# An antibody Fv against a bacterial plasmid stabilization system protein

The target, a bacterial plasmid stabilization system protein: MKLNFMYEIRFSGAKAKKDFKNLLKKCNSNVKRRLEDRLKKSPYLSANYSDQLSKIEKKQAYFCYPLSGSNRILYIVIEEAKTVMIFFSGNDDAEQRFLKFHGKKKVNL

The starting Fv, numbered sequentially along each chain: VH: QVQLVQSGAEVKKPGSSVKVSCKASGYNFLYFEMHWVRQAPGQGLEWIGYIFIGDGETEYNQKFKDKATITADESTNTAYMELSSLRSEDTAVYYCARRGRGFAYWGQGTLVTVSS VL: DIQMTQSPSTLSASVGDRVTITCSASSSSDDFHWYQQKPGKAPKLLIYTTSNLQSGVPARFSGSGSGTEFTLTISSLQPDDFATYYCHQRYDNLSTFGQGTKVEVK

All structures and effects described here are unverified predictions from a structural model.

## CDR-H2 and its neighbours

VH Gly54Ala left the binder about as potent, in prediction, as the reference, initially the starting Fv. Glycine had only brushed the target's Phe11, Ser12 and Gly13. Alanine's methyl group packed on Ser12 to no evident benefit, and the mutation was set aside.

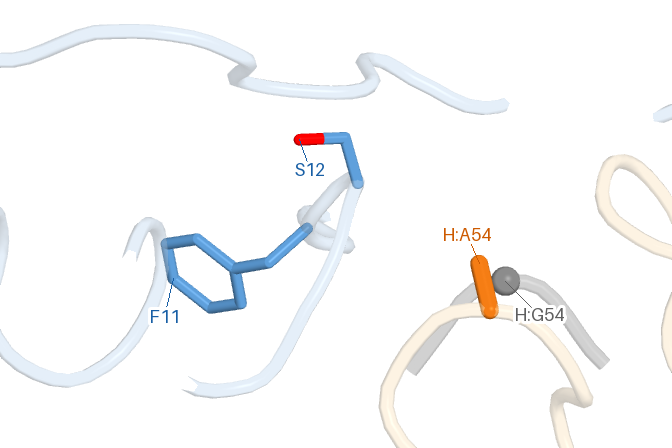
VH Gly54Ala beside target Phe11 and Ser12, with the old side chain gray, the new one orange and target residues blue. Each close-up shows one of several predicted models, with close polar atoms joined by dashes; some don't hold up in repeat predictions, and the text doesn't count them.

With VH Glu33Gln + VH Phe52Ile + VL Ser28Tyr, the binder was expected to bind far less strongly. It could not be placed reliably on the target. VH Glu33 had formed a salt bridge with target Arg10, VH Phe52 had packed on target Arg10 and Met85, and VL Ser28 had lacked a steady partner. Removing both a countercharge and a flat ring from around the arginine was a plausible cause.

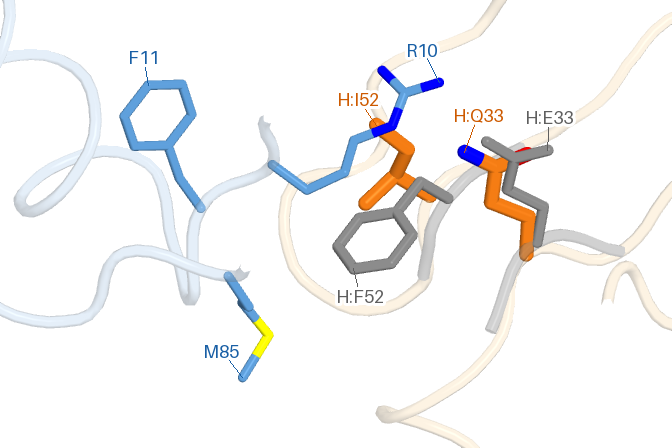
VH Phe52Ile and Glu33Gln, laid onto the reference pose, with target Arg10, Phe11 and Met85.

Once VH Phe52Arg + VH Gly100Asn + VL Asp30Lys were made, the modelled grip was far looser, with no dependable binding position. VH Gly100 had only grazed target Glu80 and Ala81, and VL Asp30 the target's Lys2, Asn4 and Phe5. Replacing the ring at VH 52 with a positive charge beside target Arg10 may have mattered most.

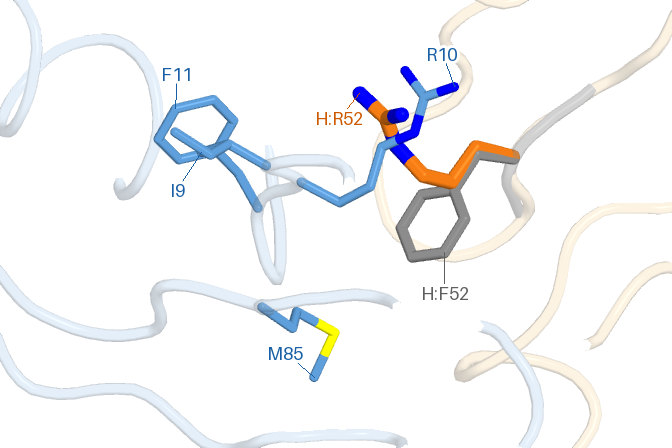
VH Phe52Arg, laid onto the reference pose, with target Ile9, Arg10, Phe11 and Met85.

## CDR-H1 and the surrounding loops

Scoring placed VH Tyr31Glu + VH Glu57Gly + VL Asp30Leu far below the reference, and the complex was left uncertain. VH Tyr31 had covered the target's Ile76, Ile78 and Met85 and hydrogen-bonded to the target's own Glu57. A carboxylate would suit neither that hydrophobic patch nor its acidic neighbour. Glycine at VH 57 also removed the partner of target Lys17 in a salt bridge.

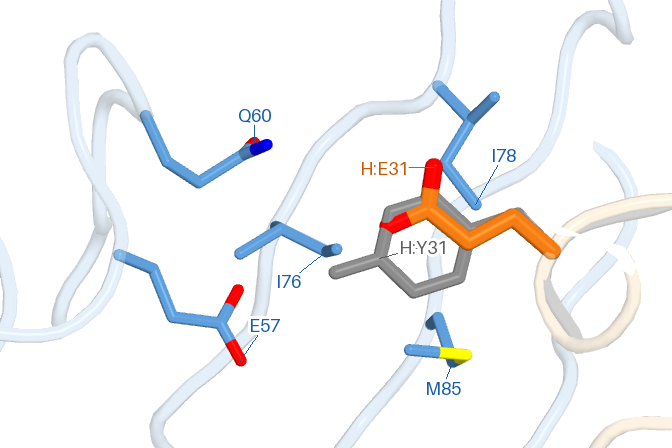
VH Tyr31Glu, laid onto the reference pose, with target Glu57, Gln60, Ile76, Ile78 and Met85.

VH Arg99Lys + VH Gly100Tyr + VH Tyr105Lys rendered the binder far less potent in prediction. No trustworthy arrangement emerged. VH Arg99 had hydrogen-bonded to the backbone of target Ala81, while VH Gly100 and Tyr105 had lain lightly against target Glu80. A bulky ring in place of glycine might have distorted CDR-H3, though no mutation was tested alone.

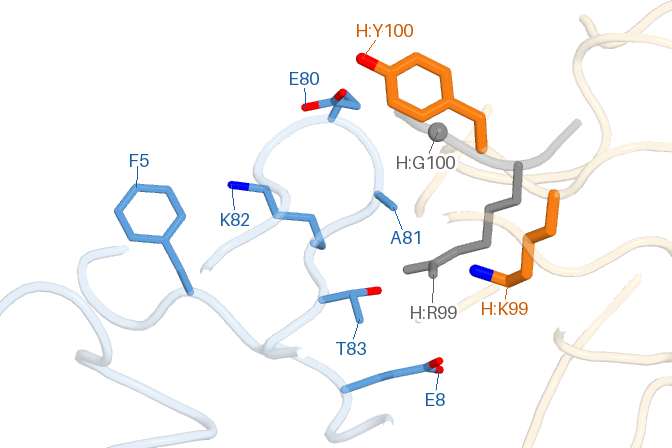
VH Gly100Tyr and Arg99Lys with target Phe5, Glu8, Glu80, Ala81, Lys82 and Thr83.

With VH Glu33Asp + VH Phe52Leu + VL Asp31Val, predicted binding was much weaker, and the docking was unresolved. Aspartate kept the charge at VH 33 but had less reach toward target Arg10, and leucine offered that arginine no aromatic face. VL Asp31 had packed on target Phe5. Even conservative changes around Arg10 appeared risky.

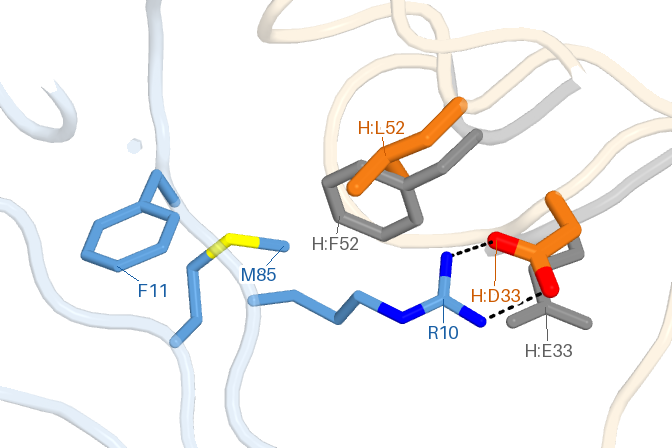
VH Phe52Leu and Glu33Asp with target Arg10, Phe11 and Met85.

Once VH Tyr31Ser + VL Ser28Leu + VL Asp30Ser were introduced, the computed hold loosened greatly, and no convincing complex formed. The two VL positions had contributed little contact, so suspicion fell on serine at VH 31, too small to cover target Ile76, Ile78 and Met85.

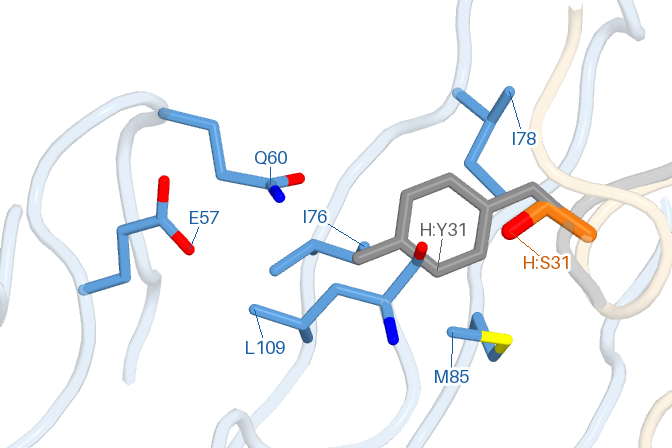
VH Tyr31Ser with target Glu57, Gln60, Ile76, Ile78, Met85 and Leu109.

VH Phe32Arg + VL Ser29Arg + VL Asp30Asn scored far below the reference, again without a credible placement. VH Phe32 had rested on target Ile78, Glu80 and Ala81, whereas VL Ser29 had made no lasting contact. Arginine probably fitted that partly nonpolar surface poorly, despite the nearby glutamate. None of these triple mutants was kept.

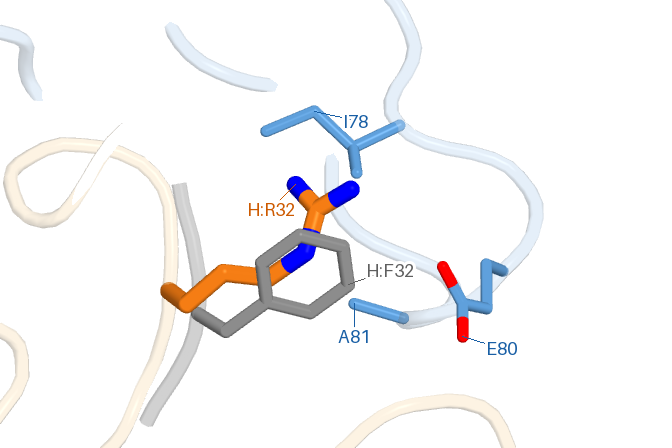
VH Phe32Arg with target Ile78, Glu80 and Ala81.

## The rim of the interface

VH Tyr50Phe + VL Ser29Asp + VL Asp30Tyr made the binder more potent in prediction, and this mutant became the reference. Without its hydroxyl, VH 50 lost its hydrogen bond to target Arg10 and only skimmed it, while VL Asn93 gained a hydrogen bond to that arginine. VH Arg101 now packed on target Lys82, bringing like charges together. Neither new VL residue held a steady contact, so the source of the gain was unclear.

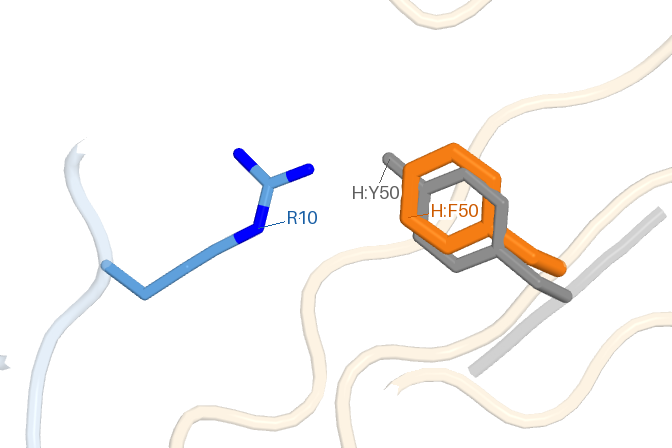
VH Tyr50Phe beside target Arg10.

With the single reversion VL Asp29Ser, the binder was expected to bind less strongly, so aspartate stayed. Neither side chain touched the target consistently. VL Tyr30 gained packing on target Asn4, and VH Arg101 lost its packing on target Lys82. Aspartate evidently helped, perhaps through loop shape or long-range attraction to a lysine-rich target, but direct contacts did not explain it.

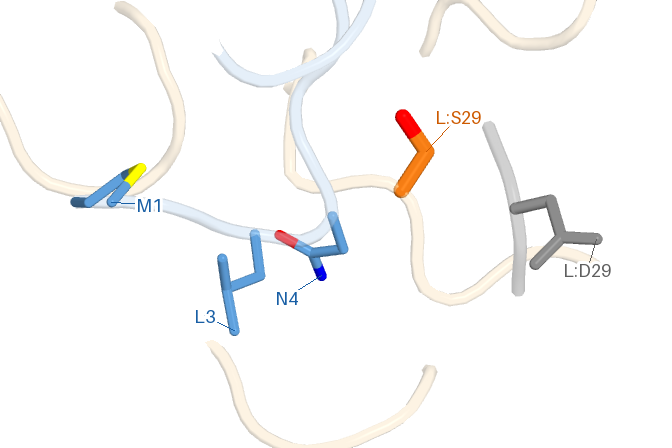
VL Asp29Ser near target Met1, Leu3 and Asn4.

Once VH Tyr31Ile was made, the modelled grip was looser, and tyrosine was retained. In this reference it had packed on target Gln60, Ile76, Ile78 and Met85, whereas isoleucine reached only Ile78 and Met85. Hydrophobicity alone seemed insufficient, and the patch apparently needed the span of a ring.

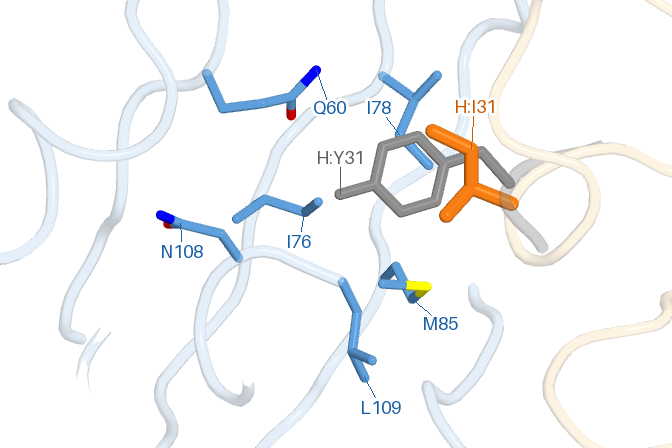
VH Tyr31Ile with target Gln60, Ile76, Ile78, Met85, Asn108 and Leu109.

Scoring placed VH Arg101Gln above the reference, which it replaced. Arginine had formed a salt bridge with target Glu79 but also sat close to the positive Lys82. Glutamine gave up the bridge while keeping the packing on Lys82 and a backbone-to-backbone hydrogen bond with target Glu80. VL Arg90 also gained packing on target Glu8. Relief of repulsion probably outweighed the lost ion pair.

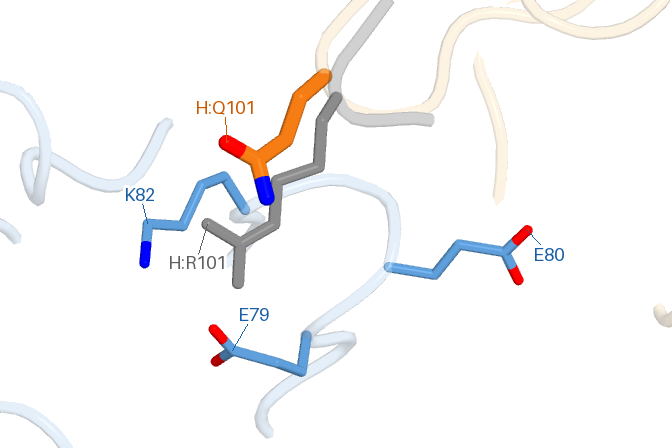
VH Arg101Gln with target Glu79, Glu80 and Lys82.

VH Phe50Tyr + VH Gln101Asp + VL Asp29Ser left predicted potency far lower and was discarded. Aspartate at VH 101 formed a salt bridge with target Lys82, but the backbone bond to Glu80 disappeared. VH Tyr50 regained its hydrogen bond to target Arg10 as VL Asn93 lost its own. VL 29 stopped brushing target Lys2, through a reversion already unfavorable alone. The new ion pair evidently did not offset these losses.

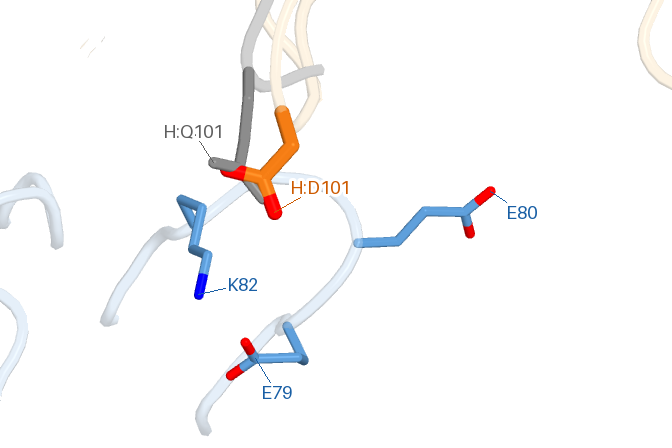
VH Gln101Asp with target Glu79, Glu80 and Lys82.

## CDR-H2 and the contacts across from it

With VH Phe50Met + VH Gly54Asp + VH Tyr105Phe, computed binding was far weaker, and the mutant, lacking a well-defined position, was dropped. VH Phe50 had by then packed on target Arg10, and VH Tyr105 had only grazed target Glu80. Loss of the ring at VH 50, or crowding of target residues 11 to 13 by the new aspartate, could have been responsible.

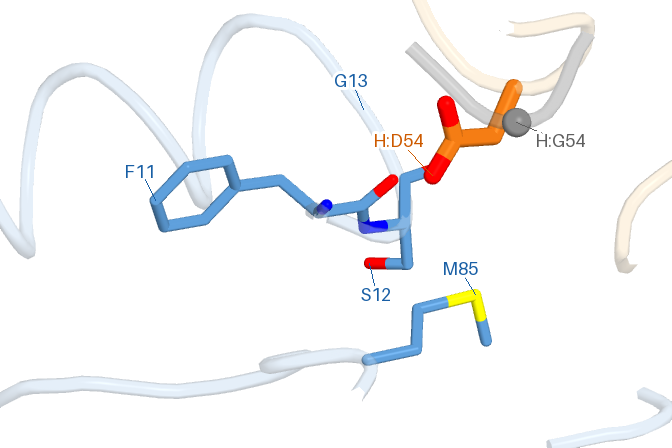
VH Gly54Asp, laid onto the reference pose, with target Phe11, Ser12, Gly13 and Met85.

Once VH Gly54Ala + VH Arg99Lys + VL Asp31Tyr were made, the predicted grip tightened, giving a new reference. VH Ala54 packed on target Ser12. VH Lys99 kept the hydrogen bond to the backbone of target Ala81 and exchanged one to Thr83 for a salt bridge with Glu8. At VL 31, where aspartate no longer made steady contact, tyrosine hydrogen-bonded to the backbone of target Met6.

In return, VH Glu33 came close to the like-charged target Glu8, VH Phe50 lost its packing on target Arg10, and VH Asp55 lost its contacts with target Phe11. Alanine alone had earlier been neutral, which suggested that the new polar contacts helped, without identifying which. Lysine's presence here also shifted suspicion for the earlier CDR-H3 triple mutant toward its other mutations.

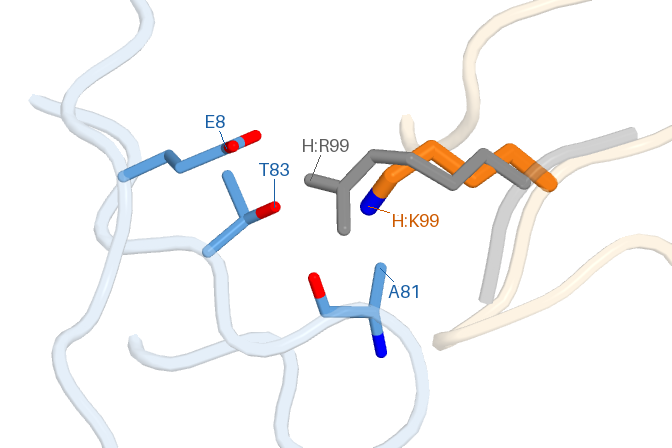
VH Arg99Lys with target Glu8, Ala81 and Thr83.

VH Ala54Val scored far below the reference and was not adopted. Valine still packed on target Ser12, but the backbone bond between VH Gln101 and target Glu80 was lost. A branched side chain may have shifted the whole Fv at a site with room only for glycine or alanine.

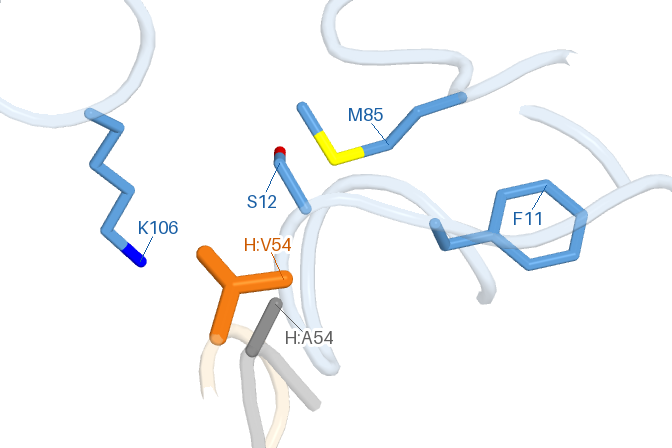
VH Ala54Val with target Phe11, Ser12, Met85 and Lys106.

VH Phe50Tyr + VH Glu57Asp + VL Asp92Asn left predicted potency about equal, so the reference stood. VH Tyr50 again packed on and hydrogen-bonded to target Arg10, while VL Asn93 again lost its bond there, as though the two competed. VH Asp57 kept the salt bridge to target Lys17 and added one to Arg10, and VL 92 remained without steady contact. The added contacts brought no net gain.

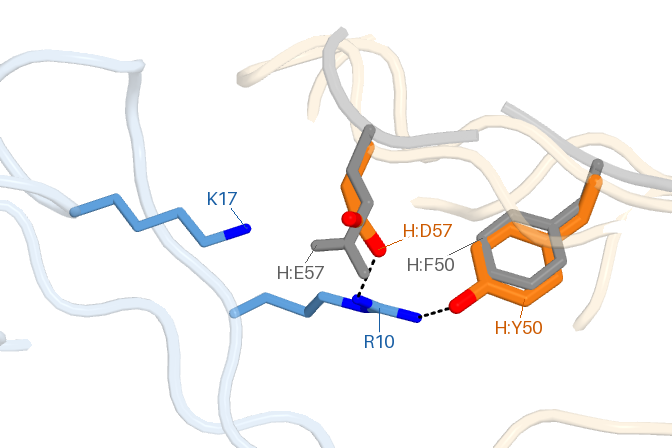
VH Glu57Asp and Phe50Tyr with target Arg10 and Lys17.

## The whole interface

The best design carried VH Tyr50Phe + Gly54Ala + Arg99Lys + Arg101Gln and VL Ser29Asp + Asp30Tyr + Asp31Tyr. It ranked far above the starting Fv, with a confidently predicted interface.

Its sequence: VH: QVQLVQSGAEVKKPGSSVKVSCKASGYNFLYFEMHWVRQAPGQGLEWIGFIFIADGETEYNQKFKDKATITADESTNTAYMELSSLRSEDTAVYYCARKGQGFAYWGQGTLVTVSS VL: DIQMTQSPSTLSASVGDRVTITCSASSSDYYFHWYQQKPGKAPKLLIYTTSNLQSGVPARFSGSGSGTEFTLTISSLQPDDFATYYCHQRYDNLSTFGQGTKVEVK

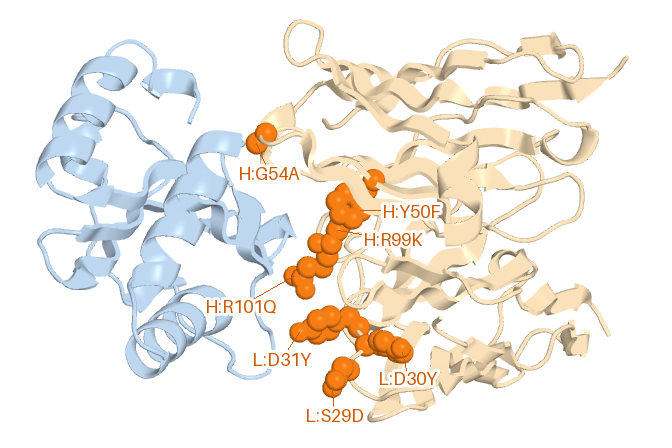
The final complex, with the target pale blue, the binder pale orange and side chains that differ from the start as orange spheres.

The predictions favored aromatic rings at VH 31 and 32 over the target's Ile76, Ile78, Met85 and Ala81, with the clearest evidence for tyrosine at VH 31. Target Arg10 was best served by VH Glu33 and Phe52, although these were only changed alongside other residues. Either phenylalanine or tyrosine appeared workable at VH 50.

Around this core, the favored design matched charges: VH Glu57 with target Lys17, VH Arg98 with target Glu80, and VH Lys99 and VL Arg90 with target Glu8. It bound the target's backbone through VH Tyr31, Lys99 and Gln101 and VL Tyr31, and it benefited from aspartate at VL 29.

The predictions argued against smaller or charged replacements for the central rings, a positive charge beside target Lys82, and anything larger than alanine at VH 54. They favored preserving the backbone bond to target Glu80 over simply adding salt bridges.